Designing a nanobody against an ArsR family regulator

The site on this ArsR family transcriptional regulator from Pseudonocardiaceae poses a mixed chemical problem. A helix presents phenylalanine and leucine beside charged arginines, while nearby loops offer hydroxyls and backbone groups. A binder has to cover greasy surface while compensating any polar groups it strips of water.

Target sequence: MTASSLTHRDRAVLRAVADGRCEISGSSLLVDGLCCADQFAGLRLRSAGLISTRPGPAALTSAGYEILAAA

Starting nanobody (VHH): QVKLEESGGGLVQAGRSLRLSCAASEHLSSLNFIGWFRQAPGKERESVAVIDIILDETSYADSVKGRFTISRDNAKKTLYLQMNSLKPEDTAVYYCAALRYSGGWQESWGQGTQVTVSS

The two are predicted to dock like this:
Amino acid sequence: MTASSLTHRDRAVLRAVADGRCEISGSSLLVDGLCCADQFAGLRLRSAGLISTRPGPAALTSAGYEILAAA
Amino acid sequence: QVKLEESGGGLVQAGRSLRLSCAASEHLSSLNFIGWFRQAPGKERESVAVIDIILDETSYADSVKGRFTISRDNAKKTLYLQMNSLKPEDTAVYYCAALRYSGGWQESWGQGTQVTVSS
């Protein structure tokens, strides 16, 4: 996944992760304790290597930080 | 776009088991992810179990670990969810859903099948 292939919603989710507002629970990504309306947002971003995969607090990878900086 | 059709839902007593099936219109190997989601009355839809097709890895919601098993039969283009030790809180409409990247992300959902667990 490249910066040009990210949706506006994907970028908003990445910013929420950077702000420490997200948790990984199974295959779900929680934003501020609530399930993301986009049920697959977490899986897309994890698949692209932009966010962490371990359960618990979600974090950006170095690729995740780079993609947000390019915006 | 892949078509998905769930089956196997019904009314079942707590402690019993049920197996859901999801028939896909295409080979499962063409997908990035496929899995089961559920929505209980008055609650948000949640992920239950998902297969990462590319990595051949599975993940489960904490609430179902040890009780539910996701599996697939590639030859039959079918995804399964074996649900053991069912509880009343497992009552929900269960959806099969898939995600595929092909010039963009494509998301497909089945119509859902009702599972009702009586105490």
């Amino acid at each position: 996944m490249t910066a040009s292939s990210l949706t506006h919603r994907d970028r908003a989710v990445l910013r929420a992760v950077a702000d420490g507002r997200c948790e990984i629970s199974g295959s779900s990504l929680l934003v501020d304790g609530l399930c993301c309306a986009d049920q697959f947002a977490g899986l897309r971003l994890r698949s692209a290597g932009l966010i962490s995969t371990r359960p618990g607090p979600a974090a950006l990878t170095s690729a995740g930080y780079e993609i947000l900086a390019a915006a | 776009q892949v078509k998905l059709e769930e089956s196997g839902g019904g009314l079942v007593q707590a402690g019993r088991s049920l197996r859901l099936s999801c028939a896909a219109s295409e080979h499962l190997s063409s997908l990035n992810f496929i899995g089961w989601f559920r929505q209980a009355p008055g609650k948000e839809r949640e992920s239950v179990a998902v297969i990462d097709i590319i990595l051949d890895e599975t993940s489960y919601a904490d609430s179902v670990k040890g009780r539910f098993t996701i599996s697939r039969d590639n030859a039959k283009k079918t995804l399964y969810l074996q649900m053991n030790s069912l509880k009343p809180e497992d009552t929900a409409v269960y959806y099969c859903a898939a995600l595929r990247y092909s010039g963009g992300w494509q998301e497909s959902w089945g119509q859902g099948t009702q599972v009702t667990v009586s105490s």

All structures and effects on binding are a prediction model's presumably reasonable guesses, not measurements. Numbering runs sequentially along each chain, without an antibody scheme. Target residues are labelled as such; all others belong to the binder. Each candidate is made from the template, the best design so far, and its mutations are kept only if it becomes the new template.

1. Q: Ala97 rests against target Phe40, while Tyr101, also in CDR3, has no consistent partner. Does A97V+Y101T damage binding?

A: It does; predicted binding suffers. No reliable complex emerges, so the cause is unclear, although valine may crowd target Phe40.

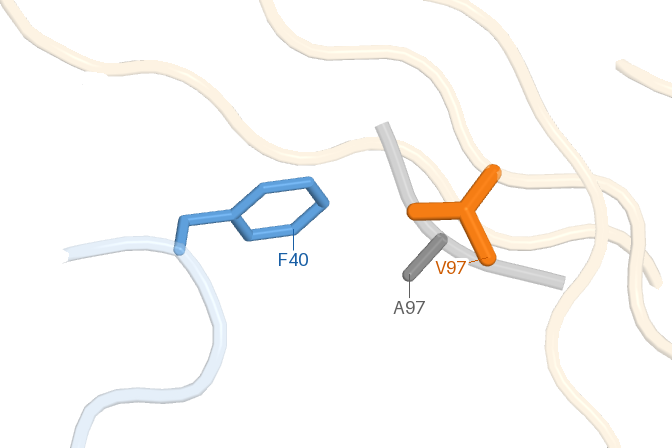
A97V beside target Phe40, with the old side chain gray, the new one orange and target residues blue. Throughout, dashed lines are the polar contacts of just the one model drawn; only those that persist from model to model count as bonds in the text.

2. Q: Ser59 in CDR2 grazes target Gly26 and Ser27; Ala97 meets target Phe40, which Ala98 only brushes. Does S59T+A97M+A98T bind more tightly than the template?

A: No; predicted binding is weaker. The binder's placement is uncertain. Extra bulk near target Phe40 is again a suspect, but no mutation is tested alone.

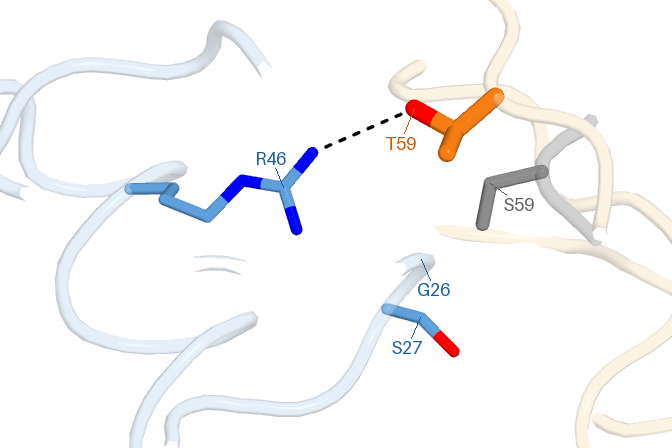
S59T near target Gly26, Ser27 and Arg46.

3. Q: Ser59 skims target Gly26 and Ser27, Leu99 in CDR3 lies against target Phe40 and Arg44, and Tyr101 lacks a stable contact. Does S59D+L99V+Y101P leave the target bound more firmly?

A: No, less firmly, as modelled. There is no trustworthy arrangement to explain why, though a shorter side chain at 99 and a proline at 101 could reshape CDR3.

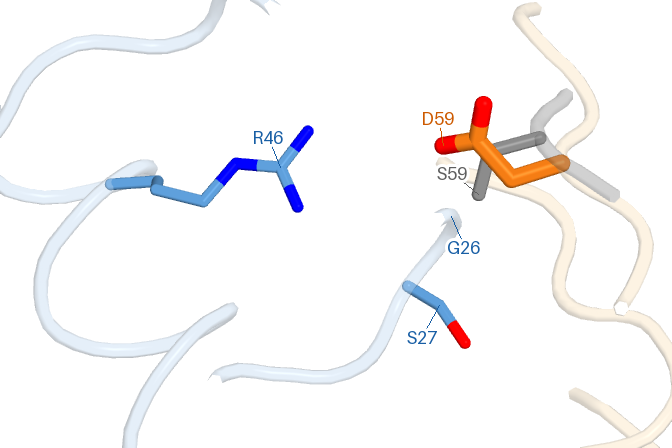
S59D near target Gly26, Ser27 and Arg46.

4. Q: Ala97 and Glu107 in CDR3 both touch target Phe40, and Glu107 sits near the like charge of target Asp38. Claim: A97Y+E107F and the template bind about equally. True or false?

A: False; the variant is predicted to bind worse. Its contacts cannot be assigned confidently. Two added rings may cost more in crowding than is gained by removing the repulsion.

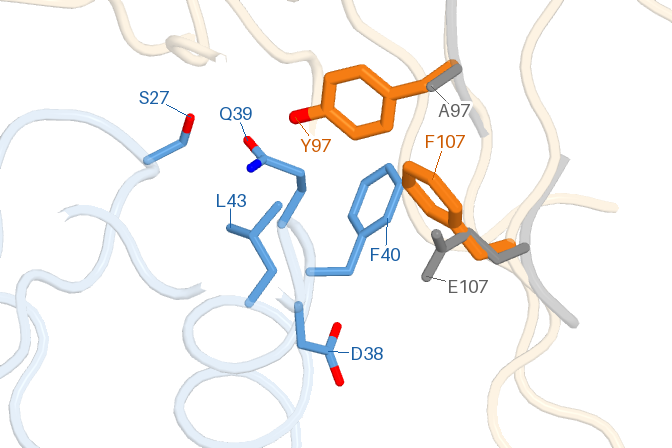
A97Y+E107F laid onto the template's pose, near target Asp38, Gln39 and Phe40.

5. Q: In CDR2, Asp52 has no lasting contact and Ser59 only grazes target Gly26 and Ser27. Is D52L+S59Y worse at binding than the template?

A: No, it is predicted to be better, and becomes the template. Leu52 lies against target Arg46 and Thr53. Tyr59 covers target Thr53, Arg54 and Pro55, with hydrogen bonds to that threonine, including its backbone. Glu57 also gains a hydrogen bond to target Thr53. Engaging this loop probably outweighs the packing lost at target Ser47 and Gln39, though neither mutation can take sole credit.

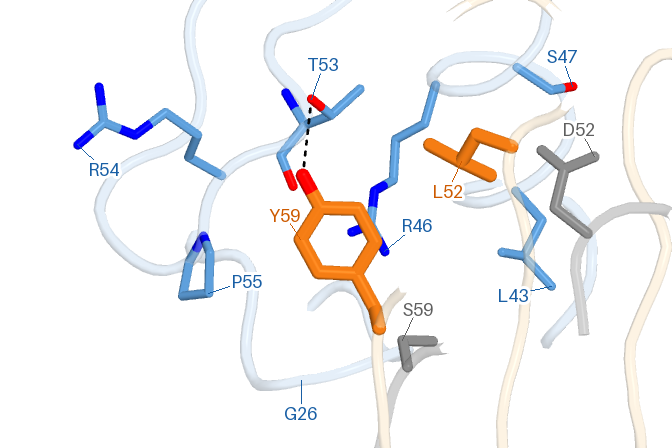
D52L+S59Y with target Arg46, Thr53, Arg54 and Pro55.

6. Q: Leu55 in CDR2 brushes target Arg46 and Thr53. Tyr101 now touches target Met1 and Ser5, hydrogen-bonding to the latter. How would L55W+Y101W change the interaction?

A: It is expected to strengthen it, and this becomes the template. Trp55 rests on target Ser47 and hydrogen-bonds to the backbone of target Arg46 and Ser47. Trp101 keeps the tyrosine's packing without its hydrogen bond, and Glu107 gains a salt bridge to target Arg44. Tryptophan may suit position 55 because it offers the helix end both a broad face and an NH donor.

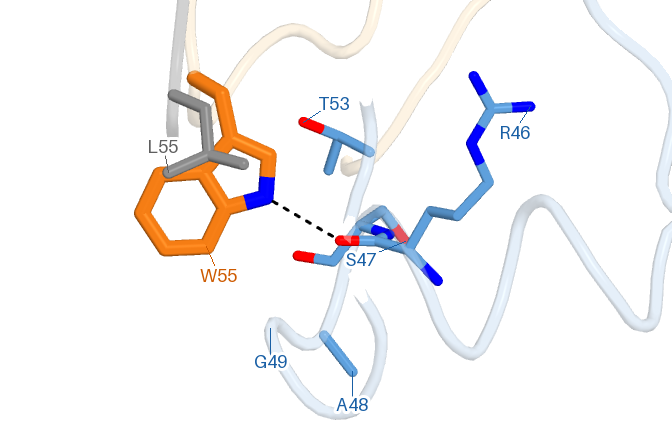
L55W beside target Arg46, Ser47 and Gly49.

7. Q: Leu52 touches target Thr53, Thr58 has no regular partner, and Trp101 covers target Met1 and Ser5. Does L52D+T58I+W101S damage binding?

A: It does; predicted binding suffers greatly. None of the new residues holds a contact, and Phe33 and Val50 lose target Phe40 and Leu43, respectively. Replacing two hydrophobic contacts with small polar groups plausibly loosens the wider interface.

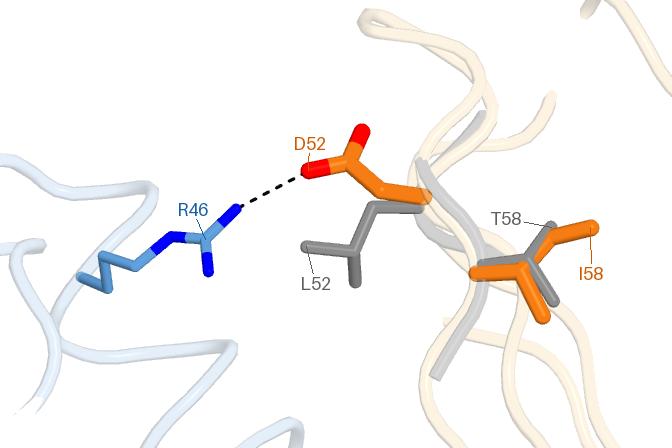
L52D+T58I near target Arg46, with the old binder laid onto the new pose.

8. Q: Tyr59 spans target Ser27 and the target's Thr53 to Pro55 loop. Glu107 touches target Phe40 and pairs with target Arg44. Does Y59M+E107P bind more tightly?

A: No; computed binding is far weaker. Met59 meets target Leu43 and Arg46 instead, and Pro107 keeps only target Phe40. Losing the tyrosine's hydrogen bonds together with the salt bridge is a likely cause.

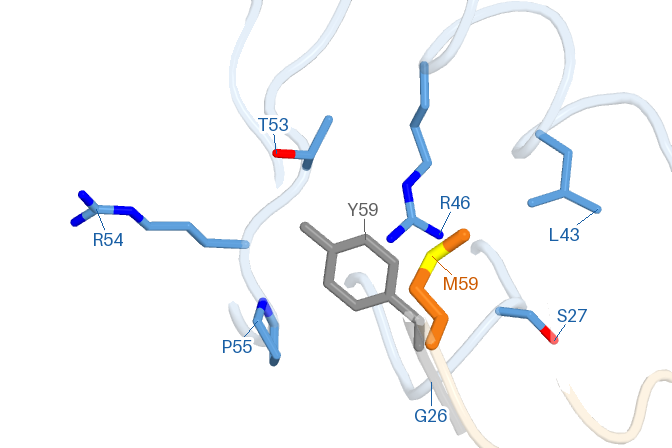
Y59M among target Leu43, Arg46, Thr53 and Pro55.

9. Q: Leu52 rests on target Thr53, and Trp101 on target Met1 and Ser5. Does restoring the starting residues with L52D+W101Y hold the target more firmly?

A: No, far less firmly in the prediction. Neither residue keeps a stable contact. Tyr101 is compatible with the gain in candidate 5, so suspicion falls on aspartate, which is costly to bury, although it is not tested alone.

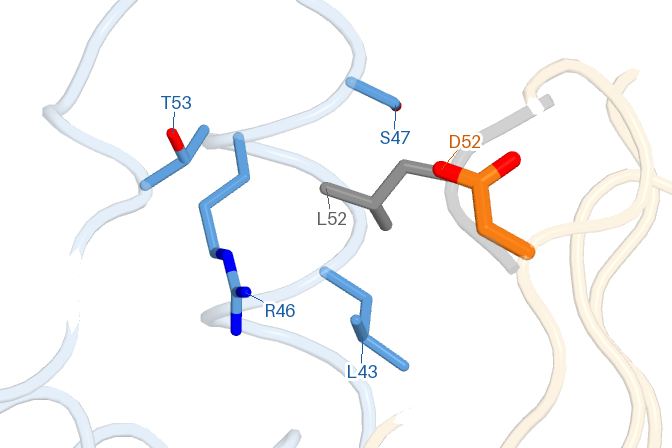
L52D near target Leu43, Arg46 and Thr53.

10. Q: Leu52 meets target Thr53, while Glu107 engages target Phe40 and Arg44. Claim: L52Y+E107L and the template bind about equally. True or false?

A: False; the variant is predicted to bind far worse. It finds no dependable placement. Leucine cannot form the salt bridge and tyrosine may be too large at 52, but no contacts confirm either explanation.

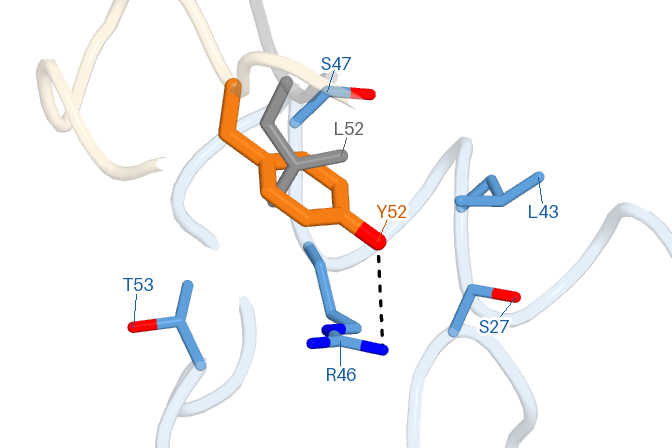
L52Y near target Leu43, Arg46 and Thr53.

11. Q: Trp101 lies over target Met1 and Ser5, and Glu107 contacts target Phe40 and Arg44. Is W101L+E107F worse at binding?

A: Yes, far worse, as modelled. Leu101 reaches only target Met1, and Phe107 touches target Phe40 with no salt bridge. Phe33 also leaves that ring. New contacts around target Ser47 and Thr53 apparently cannot compensate.

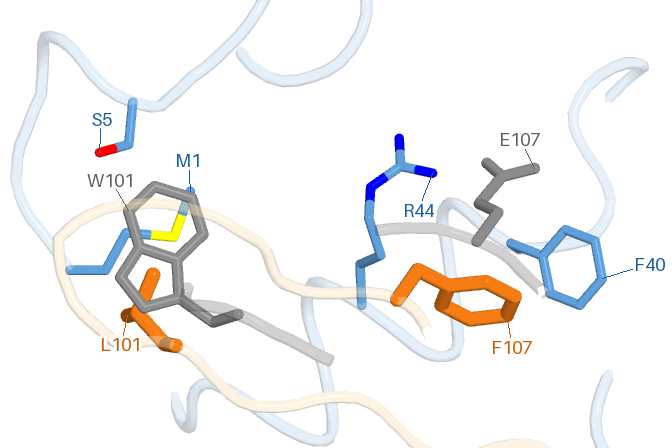
W101L+E107F with target Met1, Ser5, Phe40 and Arg44.

12. Q: Glu57 in CDR2 hydrogen-bonds to target Thr53, and Glu107 meets target Phe40 and Arg44. How would E57D+E107L change the interaction?

A: It is expected to weaken it. Asp57 preserves the hydrogen bond and Leu107 still touches target Phe40. The cost may come from the missing salt bridge and from framework residues Arg45 and Ser47 losing hydrogen bonds to target Gln39 and Ser28.

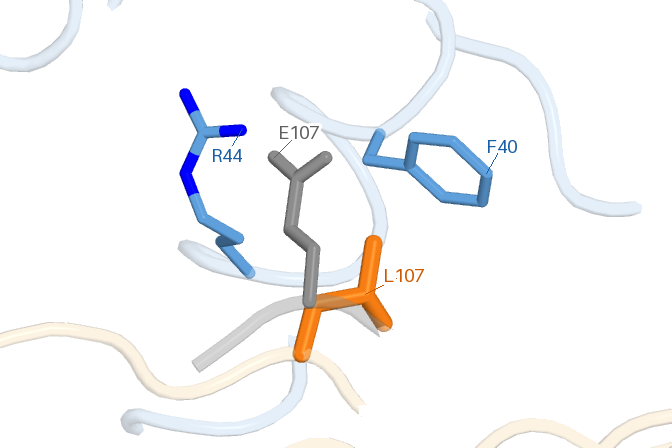
E107L beside target Phe40 and Arg44.

13. Q: Tyr59 covers the loop around target Thr53, and Glu107 pairs with target Arg44 near target Asp38 and Phe40. Does Y59L+E107R damage binding?

A: It does; predicted binding suffers severely. The bound geometry is uncertain. Leucine lacks tyrosine's hydroxyl, and arginine could repel target Arg44 despite the nearby aspartate.

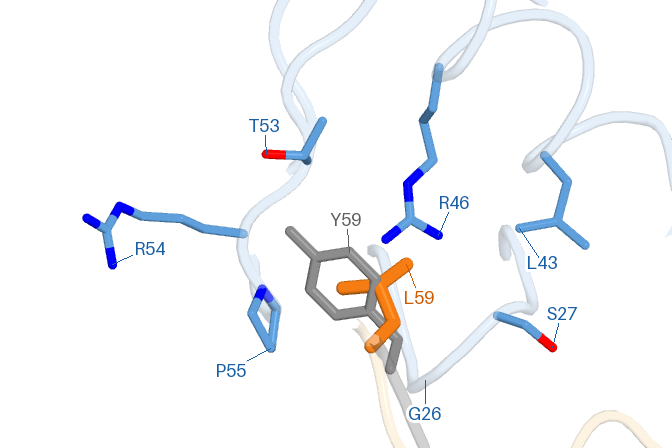
Y59L near target Ser27, Thr53, Arg54 and Pro55.

14. Q: Leu52 presses against target Thr53, and Glu57 hydrogen-bonds to it. Does L52M+E57N bind more tightly?

A: No; modelled binding is much weaker. Met52 merely grazes target Leu43, and Asn57 has no persistent partner. Both let go of target Thr53, suggesting that shape and charge matter here beyond simply being greasy or polar.

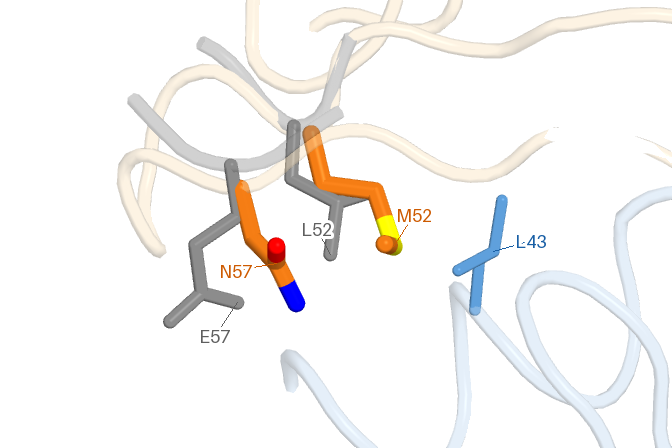
L52M+E57N near target Leu43, with the old binder laid onto the new pose.

15. Q: Phe33 in CDR1 sits against target Phe40 and Leu43, and Glu57 bonds to target Thr53. Does F33W+E57Q leave the target bound more firmly?

A: No, much less firmly, by prediction. Trp33 touches target Leu43 and Ser47 but misses target Phe40, while Gln57 keeps the hydrogen bond. Contacts with target Ser27, Ser28 and Gln39 are lost elsewhere. The larger ring may shift the binder in these surroundings, though the lost charge could also matter.

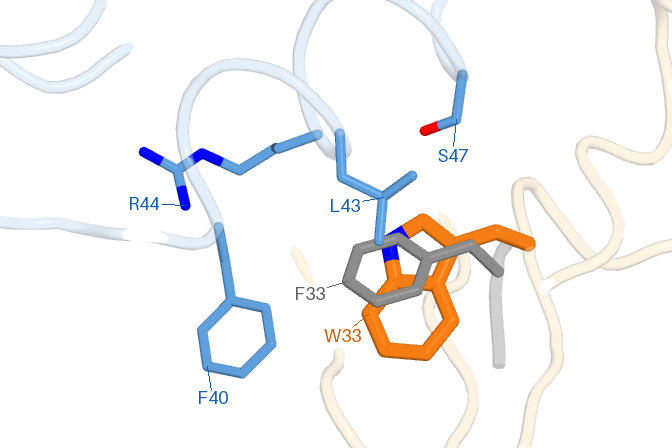
F33W among target Phe40, Leu43, Arg44 and Ser47.

16. Q: Leu52 and Glu57 both engage target Thr53. Claim: L52F+E57Y and the template bind about equally. True or false?

A: False; computed binding is far worse. Phe52 moves to target Leu43 and Arg46, and Tyr57 touches target Thr53 without a hydrogen bond. The added bulk may tilt the binder, since Phe33 loses target Phe40 and Arg45 loses target Gln39.

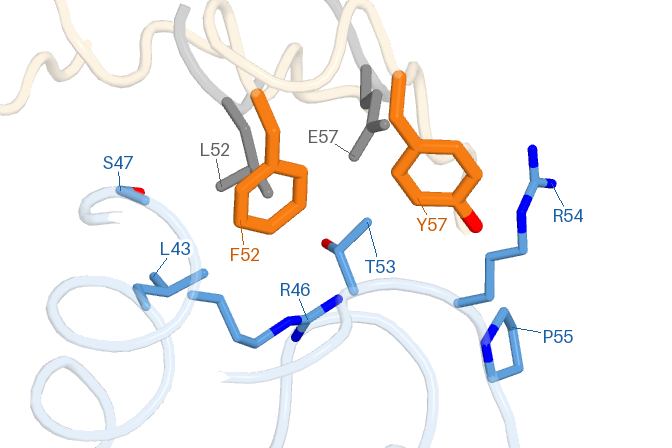
L52F+E57Y with target Leu43, Arg46 and Thr53.

17. Q: Phe33 touches target Phe40 and Leu43, Ile53 in CDR2 has no consistent contact, and Leu99 meets target Phe40 and Arg44. Is F33W+I53V+L99G worse at binding?

A: No, it is predicted to be far better, and becomes the template. Trp33 holds both target Phe40 and Leu43, while Val53 and Gly99 make no lasting contact. Glu107 adds packing against target Arg44, and Trp105 loses target Ala48. The contrast with candidate 15 suggests that removing the leucine side chain makes room for tryptophan, but the two also differ at 53 and 57, so credit belongs to the combination.

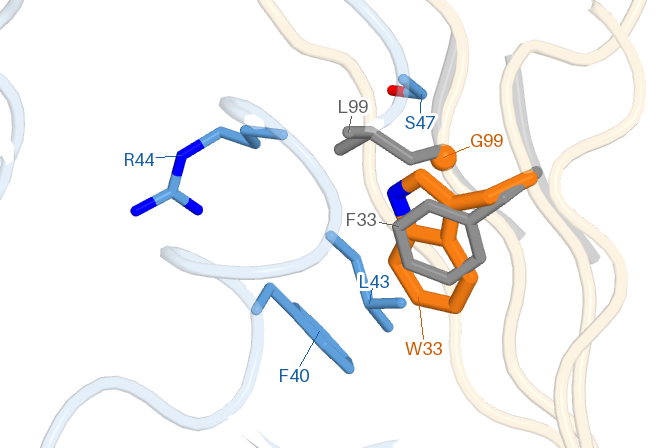
F33W+L99G with target Phe40, Leu43, Arg44 and Ser47.

The best design overall is candidate 17, which carries F33W+D52L+I53V+L55W+S59Y+L99G+Y101W. It is predicted to bind far better than the start, with a confidently modelled interface.

Final sequence: QVKLEESGGGLVQAGRSLRLSCAASEHLSSLNWIGWFRQAPGKERESVAVILVIWDETYYADSVKGRFTISRDNAKKTLYLQMNSLKPEDTAVYYCAAGRWSGGWQESWGQGTQVTVSS

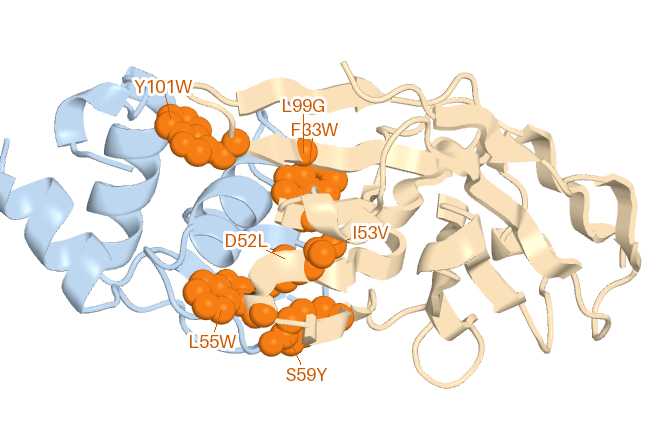
The final complex, with the target pale blue, the binder pale orange and side chains that differ from the start as orange spheres.

The predictions favor a hydrophobic cradle around target Phe40 and Leu43, built from Trp33, Phe37, Val50, Ala97 and Trp109, with tryptophan at 33 favored only alongside Gly99 and Val53. Around target Thr53 they favor leucine at 52 for packing, glutamate at 57 for a hydrogen bond, and tyrosine at 59 for both. Tryptophans cover the edges: Trp55 at the helix end, and Trp101 and Trp105 at the target's N terminus. Glu107 supplies an acid for target Arg44, while framework Arg45 and Ser47 hydrogen-bond to target Gln39 and Ser27.

The predictions argue against enlarging Ala97, putting an acid or an aromatic ring at 52, shrinking Trp101, or replacing Glu57, Tyr59 or Glu107. Because every candidate combines mutations, these preferences are best read in the context of their neighbors.